# Substitutions in a minibinder against a Lewinellaceae protein

Our target was a glyoxalase/fosfomycin resistance/dioxygenase domain-containing protein from Lewinellaceae.

Target sequence: MTESTINPAMATRWIEIPVSDFDRGKQFYEQVFQTDIEVIELGDLRMGTFKDSSVAICHHPQFYFPAKEGMIVYFKAAEDMEAMQNRVVAAGGEILIPWRVISPEQGSMALFLDSEGNRVGVRS

Starting minibinder: SPLQRRAQELMRQIRAVLAQMDPAKTPLLRNIAGRHFEIYDSVAEEARQAGSPGEMARADSKMRDLIQILEALLALVRRERAAMQ

The predicted pose of the binder on its target:
Amino acid sequence: MTESTINPAMATRWIEIPVSDFDRGKQFYEQVFQTDIEVIELGDLRMGTFKDSSVAICHHPQFYFPAKEGMIVYFKAAEDMEAMQNRVVAAGGEILIPWRVISPEQGSMALFLDSEGNRVGVRS
Amino acid sequence: SPLQRRAQELMRQIRAVLAQMDPAKTPLLRNIAGRHFEIYDSVAEEARQAGSPGEMARADSKMRDLIQILEALLALVRRERAAMQ
Repeated sequence: MTESTINPAMATRWIEIPVSDFDRGKQFYEQVFQTDIEVIELGDLRMGTFKDSSVAICHHPQFYFPAKEGMIVYFKAAEDMEAMQNRVVAAGGEILIPWRVISPEQGSMALFLDSEGNRVGVRS
Repeated sequence: SPLQRRAQELMRQIRAVLAQMDPAKTPLLRNIAGRHFEIYDSVAEEARQAGSPGEMARADSKMRDLIQILEALLALVRRERAAMQ
């Protein structure tokens, strides 16, 4: 059936989402993605790791800066996207592109701002 | 510089501890360590490119913060190694 065609050099190993307020960012991602984030503190660095993933939120005043422009990470969409979008707004984010079909071949997507001002996407 | 030498020493010690641990059980620690080794390279380059006292002071401030992170990371990897025994 489907064979893996992932170029080993392009396989994702680690993703960092910068946050300017760690507790706010942690609460946002836990609420929106309905998951628990484990905290690691290393000096003034605070990291929140998502279980069984290569993704973390990261806070340090000299090394991590949220930004609206730049690369966008797309996560897997929830089974109930109306509910997920409601959670984004409730947690202090903003819907930029409401859940919509891209095409039959490309599936669906939404785009939002997290509580820190980063753009984050979801796709089916 | 003394700050760079200290950071390099810490990074060597972190690598040595990780080398004694099972790679399959330490992907998170290795990701965190690798990222901060990259931050070292960036801060060291910033220091090399500094053309003013202000630019140098900023690079030094970053290197001091990185040293603090590396010291905490070394303690963490040592605790994790001990916990695996």

Every structure and effect described here came from computational prediction, and none was measured.

## 1. Q68E

We began on the binder's third helix, where Gln68 rested against target Gly43 and hydrogen-bonded to the backbone of target Asp44. The glutamate variant came out level in the prediction, so the starting design remained the parent sequence, our best so far.

Glu68 lost both contacts and put its negative charge near Asp44, while binder His36 picked up target Leu45. Either these changes offset each other, or the glutamine had contributed little.

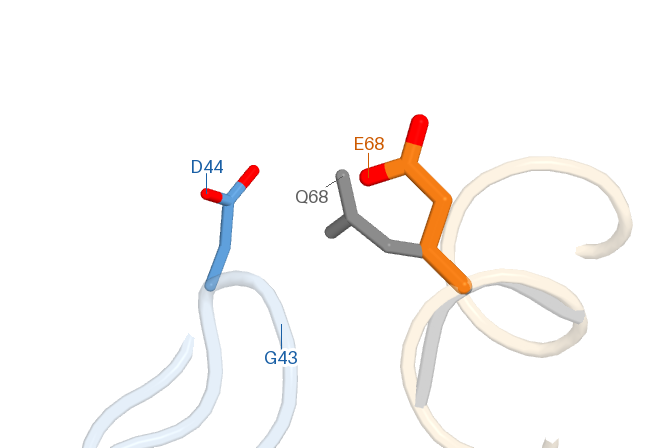
Q68E beside target Gly43 and Asp44, with the old side chain in gray, the new one in orange and target residues in blue. Here and below, any dashes link polar atoms that lie close in one sampled model; the text goes by what most predictions agree on, which may be fewer bonds.

## 2. I39L

On the second helix, binder Ile39 lay against target Phe63. Leucine made no real difference in silico, and we kept isoleucine.

Leu39 touched the same ring, and binder Ile32 gained contact with target Trp14. This spot seemed to accept either hydrophobic shape.

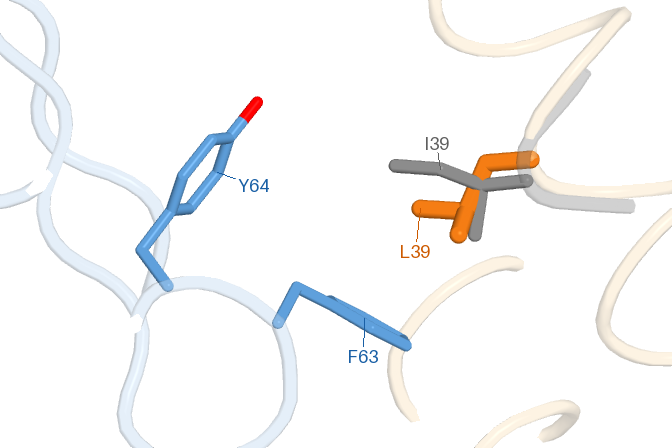
I39L with target Phe63 and Tyr64.

## 3. K62G

Binder Lys62, on the third helix, leaned on target Gln62 and Phe63. With glycine there, the modelled interface deteriorated, and the lysine stayed.

Gly62 hardly reached either residue, and new contacts from binder His36 to target Leu45 and binder Val43 to target Phe63 did not compensate. Lysine's long hydrocarbon stem probably provided useful cover for this loop.

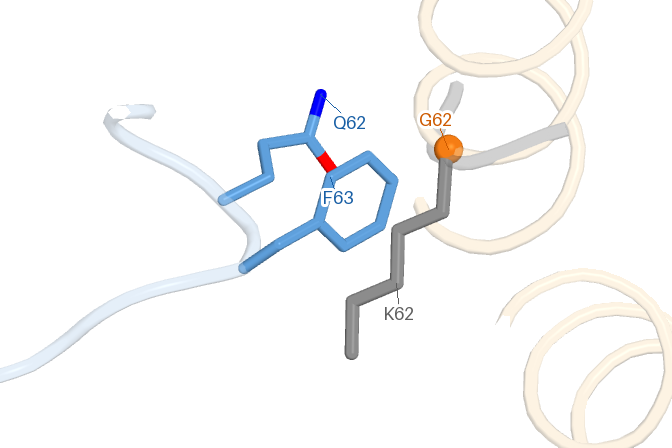
K62G with target Gln62 and Phe63.

## 4. P53A

Binder Pro53, near the start of the third helix, had no lasting contact with the target. The alanine variant outperformed the parent sequence in silico and took its place.

Ala53 made no lasting contact either, so the contacts did not explain the gain. An effect on the helix itself was one possibility.

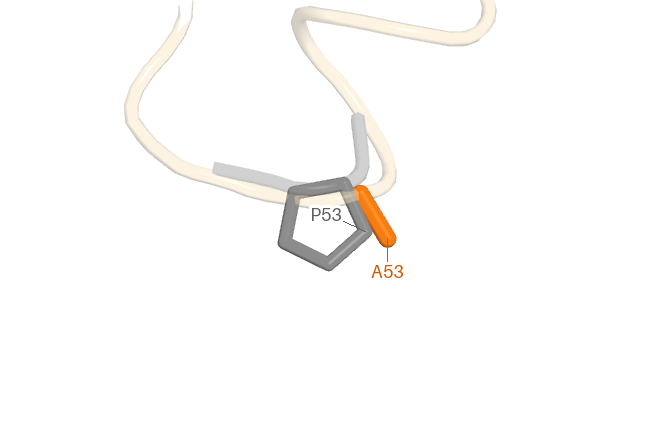
P53A, with no target residue close enough to be drawn.

## 5. K62N + D65T

Here binder Lys62 changed together with Asp65, which touched target His60 and Phe63, hydrogen-bonded to target Gln62 and sat near the like charge of target Asp44. The pair came out far behind in the prediction and was dropped.

Asn62 hydrogen-bonded to Gln62 and still met Phe63, while Thr65 touched His60, Gln62 and Phe63 and kept the hydrogen bond. However, binder Ser61 lost its backbone hydrogen bond to Gln62. The shorter residue at 62 or the branched one at 65 may have shifted the helix, but we could not separate their effects.

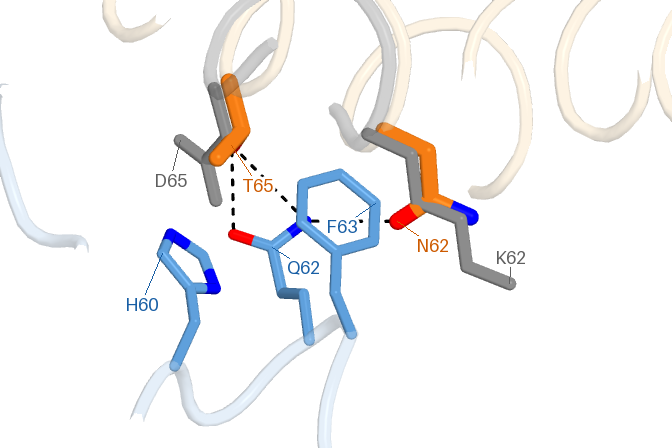
K62N + D65T with target His60, Gln62 and Phe63.

## 6. A72Y

Further along the third helix, binder Ala72 touched target Leu42. Tyrosine left the prediction essentially unchanged and was not adopted.

The ring reached both Leu42 and target Gly43. Evidently there was room for bulk here, but little reward for it.

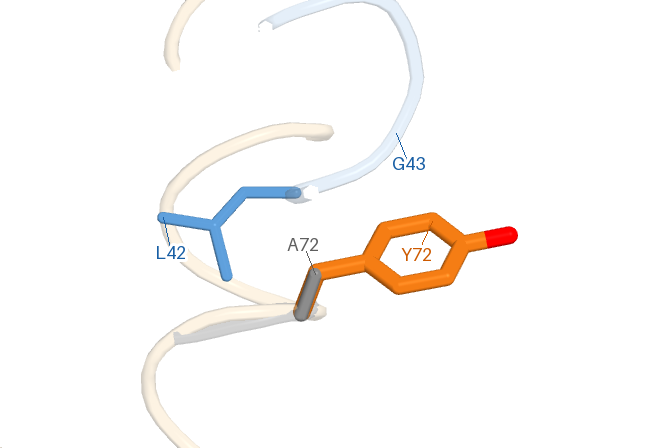
A72Y with target Leu42 and Gly43.

## 7. Q68E + I69V

This variant combined the earlier substitution at binder Gln68, beside target Gly43 and Asp44, with one at Ile69, which nestled among target Leu42, Leu45 and Phe63. It underperformed badly in silico, and the parent sequence stood.

The binder could no longer be placed reliably, so we had no new contacts to read. Q68E had been neutral alone, which made the smaller valine our main suspect, although the combination could also have mattered.

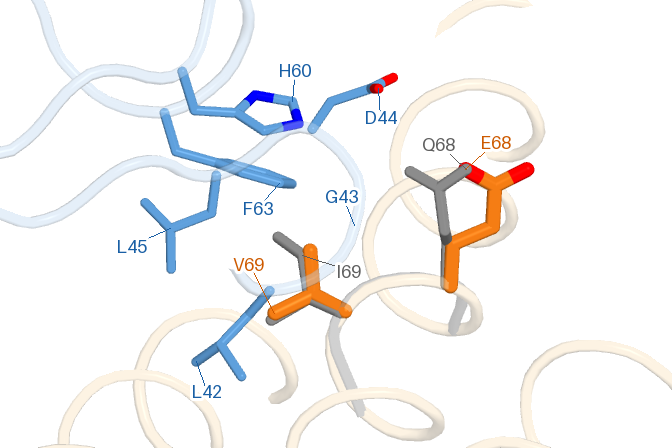
Q68E + I69V, superimposed on the parent's pose, with target Leu42, Gly43, Asp44, Leu45, His60 and Phe63.

## 8. R35I + I69L

Binder Arg35, on the second helix, formed a salt bridge with target Glu16, while Ile69 occupied the hydrophobic patch we just met. Replacing both made the modelled interface deteriorate sharply, and neither substitution was kept.

No dependable binding arrangement emerged. Isoleucine cannot form a salt bridge, and leucine branches differently from the isoleucine it replaced, so either substitution, or both, could have been responsible.

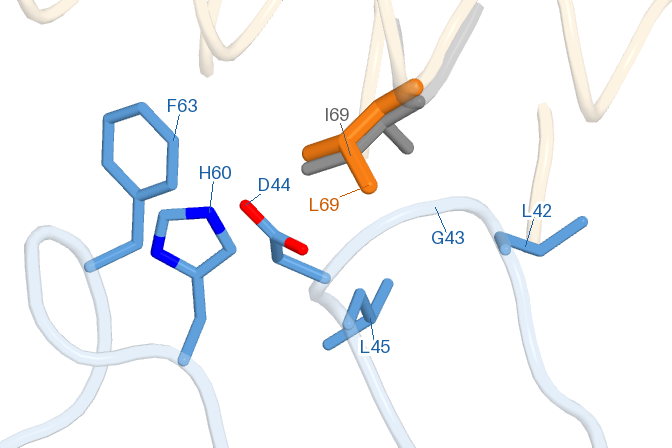
I69L with target Leu42, Gly43, Asp44, Leu45, His60 and Phe63.

## 9. H36R + A72G

Binder His36, on the second helix, only grazed target Leu45, and Ala72 touched target Leu42. This variant came out ahead in the prediction and became the parent sequence, carrying P53A with it.

Arg36 formed a salt bridge with target Glu16, lay along Leu45 and hydrogen-bonded to target Tyr64. Binder Ile32 also gained target Trp14, while Gly72 nearly lost Leu42. Arginine's reach and charge offered the likelier explanation, though neither substitution was tested alone.

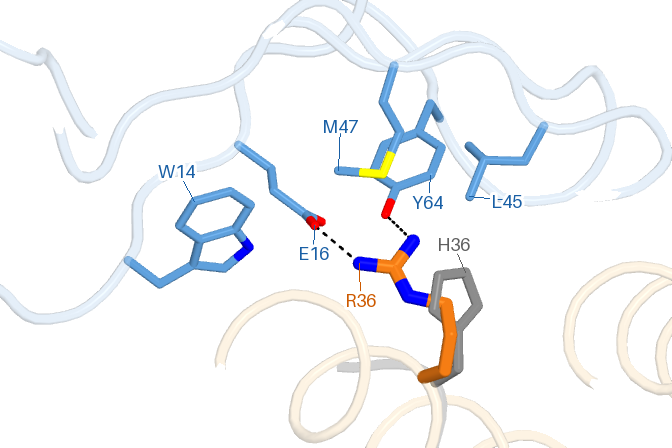
H36R with target Trp14, Glu16, Leu45, Met47 and Tyr64.

## 10. D65N

In the new parent sequence, binder Asp65 touched target His60 and hydrogen-bonded to target Gln62, still close to target Asp44. Its neutral counterpart, asparagine, underperformed in silico and was set aside.

Asn65 kept the His60 and Gln62 contacts without the charge repulsion. Yet binder Ser61 lost its backbone hydrogen bond to Gln62, and binder Leu76 left target Leu42. A small shift of the helix may have outweighed any electrostatic relief.

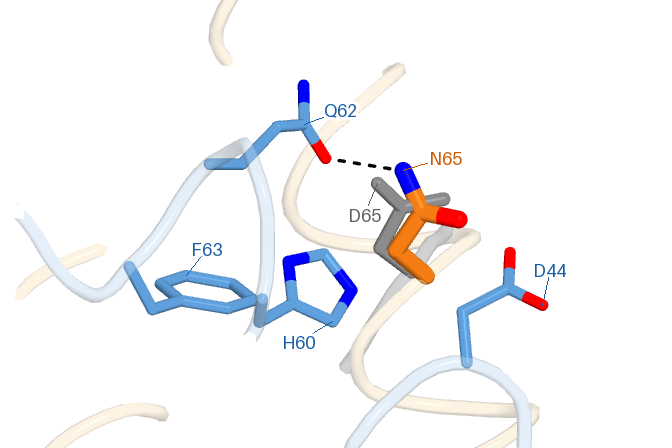
D65N with target Asp44, His60, Gln62 and Phe63.

## 11. D65G

Next, binder Asp65, with those same contacts to His60 and Gln62, gave way to glycine. The result was about even with the parent sequence, which we retained.

Gly65 scarcely met the target. Binder Ile69 gained His60, while binder Lys62 lost Gln62. The aspartate therefore looked dispensable, and asparagine's setback could not simply be put down to losing the charge.

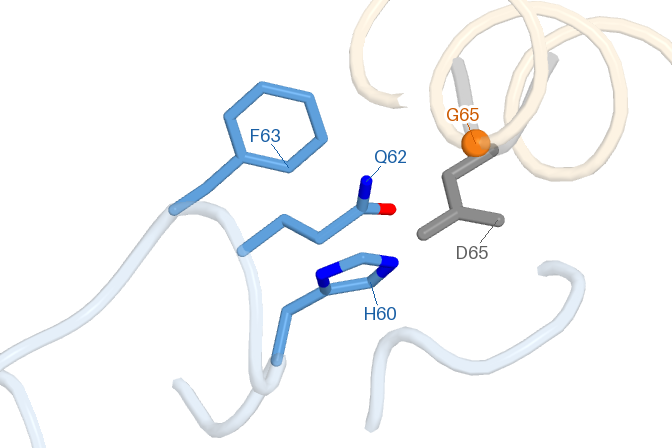
D65G with target His60, Gln62 and Phe63.

## 12. I69V

Binder Ile69, amid target Leu42, Leu45 and Phe63, now became valine on its own. The variant fell far behind in the prediction, so isoleucine remained.

Its position on the target was too uncertain to interpret. Removing a single methylene group had been enough, suggesting that this patch needed filling and supporting our suspicion about variant 7.

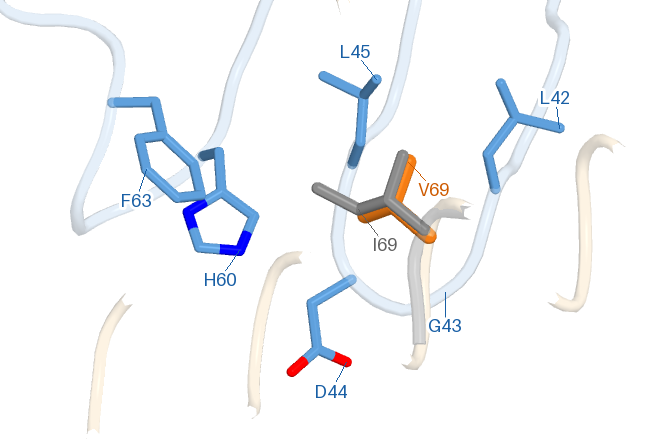
I69V, superimposed on the parent's pose, with target Leu42, Gly43, Asp44, Leu45, His60 and Phe63.

## 13. R58S + I69W

Binder Arg58, on the third helix, just brushed target Gln62, and it changed along with Ile69 in the hydrophobic patch. The modelled interface deteriorated, and we kept neither substitution.

Ser58 was similarly marginal. Trp69 held Leu42, Leu45 and Phe63 and added target His60, which also gained a hydrogen bond from binder Asp65, but binder Leu76 lost Leu42. The large ring may have nudged the helix outward, though R58S could have shared the blame.

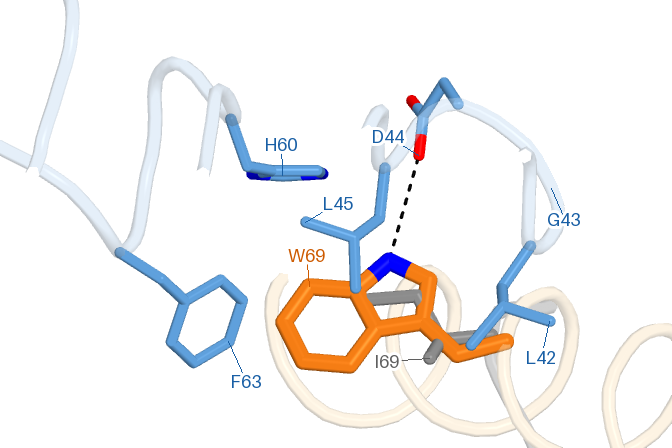
I69W with target Leu42, Gly43, Asp44, Leu45, His60 and Phe63.

## 14. L66T

Binder Leu66, on the third helix, made only glancing contact with target Phe63. Threonine underperformed by a wide margin in silico and was discarded.

Thr66 touched Phe63 just as lightly, and distant binder Leu28 lost target Thr49. These contacts hardly explained so large a drop. Leucine may have been supporting the binder's own helical packing.

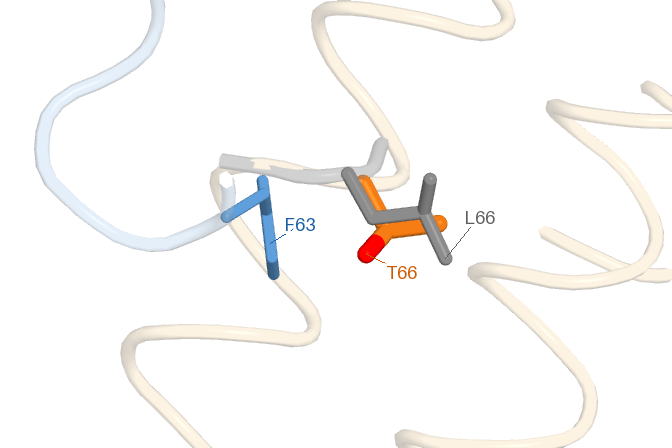
L66T with target Phe63.

## 15. K62I + L73M

Binder Lys62 lay against target Gln62 and Phe63, and Leu73, further along the same helix, against target Leu42. With both replaced, the design came out far behind in the prediction, leaving the parent sequence in place.

There was no trustworthy pose to inspect. Isoleucine lacks lysine's reach, and methionine is more flexible than leucine, but we could not assign the loss to either.

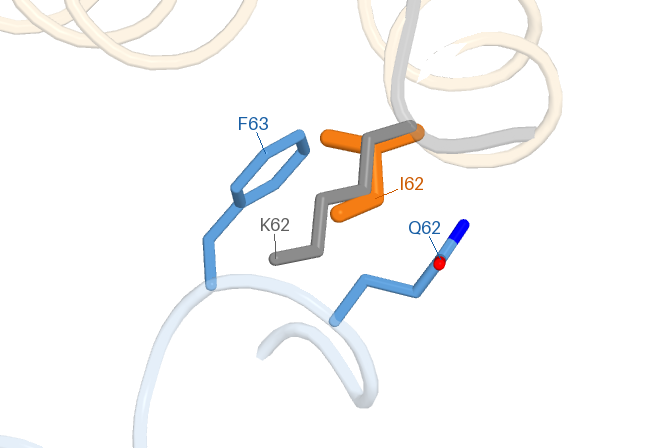
K62I, superimposed on the parent's pose, with target Gln62 and Phe63.

## 16. L66V

We returned to binder Leu66, at the fringe of target Phe63, with valine. The modelled interface deteriorated severely, and leucine stayed.

The binder found no convincing placement. Because valine is hydrophobic, polarity alone could not account for both results at this position. Valine and threonine are both shorter than leucine and branch next to the backbone, which may have weakened the helix or its packing.

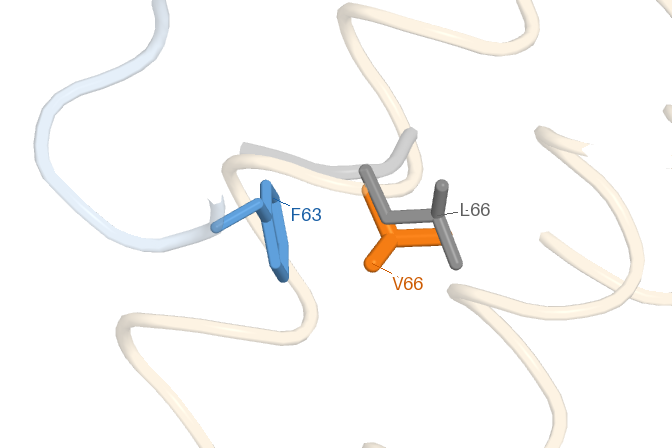
L66V, superimposed on the parent's pose, with target Phe63.

## What the predictions favored

The best design was variant 9, carrying H36R + P53A + A72G. It far outperformed the starting design in silico, with a confidently predicted interface.

Final sequence: SPLQRRAQELMRQIRAVLAQMDPAKTPLLRNIAGRRFEIYDSVAEEARQAGSAGEMARADSKMRDLIQILEGLLALVRRERAAMQ

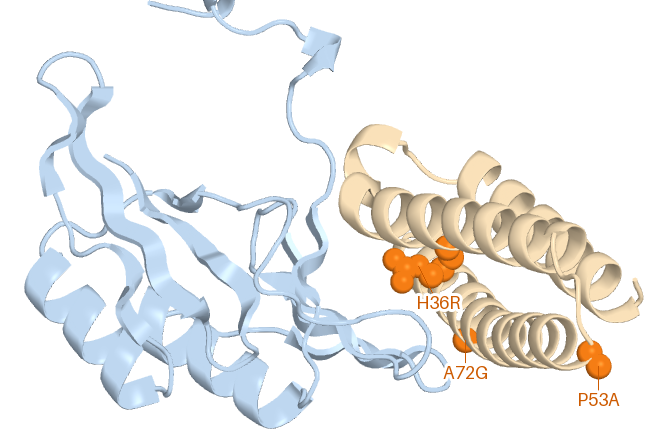
The whole final complex, with the target in pale blue, the binder in pale orange and side chains that differ from the start as orange spheres.

So what did this target want? The predictions favored a closely fitted hydrophobic side chain at binder position 69, among target Leu42, Leu45 and Phe63, and no variant that replaced this isoleucine held up. Binder Leu73 and Leu76 also covered Leu42, while Ile39 and Val43 met Phe63, with leucine an acceptable alternative at 39.

On the second helix, the favored design set long, positive side chains, Arg35 and Arg36, against target Glu16. Binder Leu28, Asn31 and Ile32 covered target Trp14, though they were never varied. On the third helix, the predictions favored the long lysine at 62 and leucine at 66, while Ser61 hydrogen-bonded to target Gln62. Positions 68 and 72 were more forgiving, and alanine was preferred to proline at 53, away from the interface.

The predictions argued against shrinking the side chains at binder positions 62, 66 or 69, and against asparagine at 65, even though it removed an apparent charge repulsion.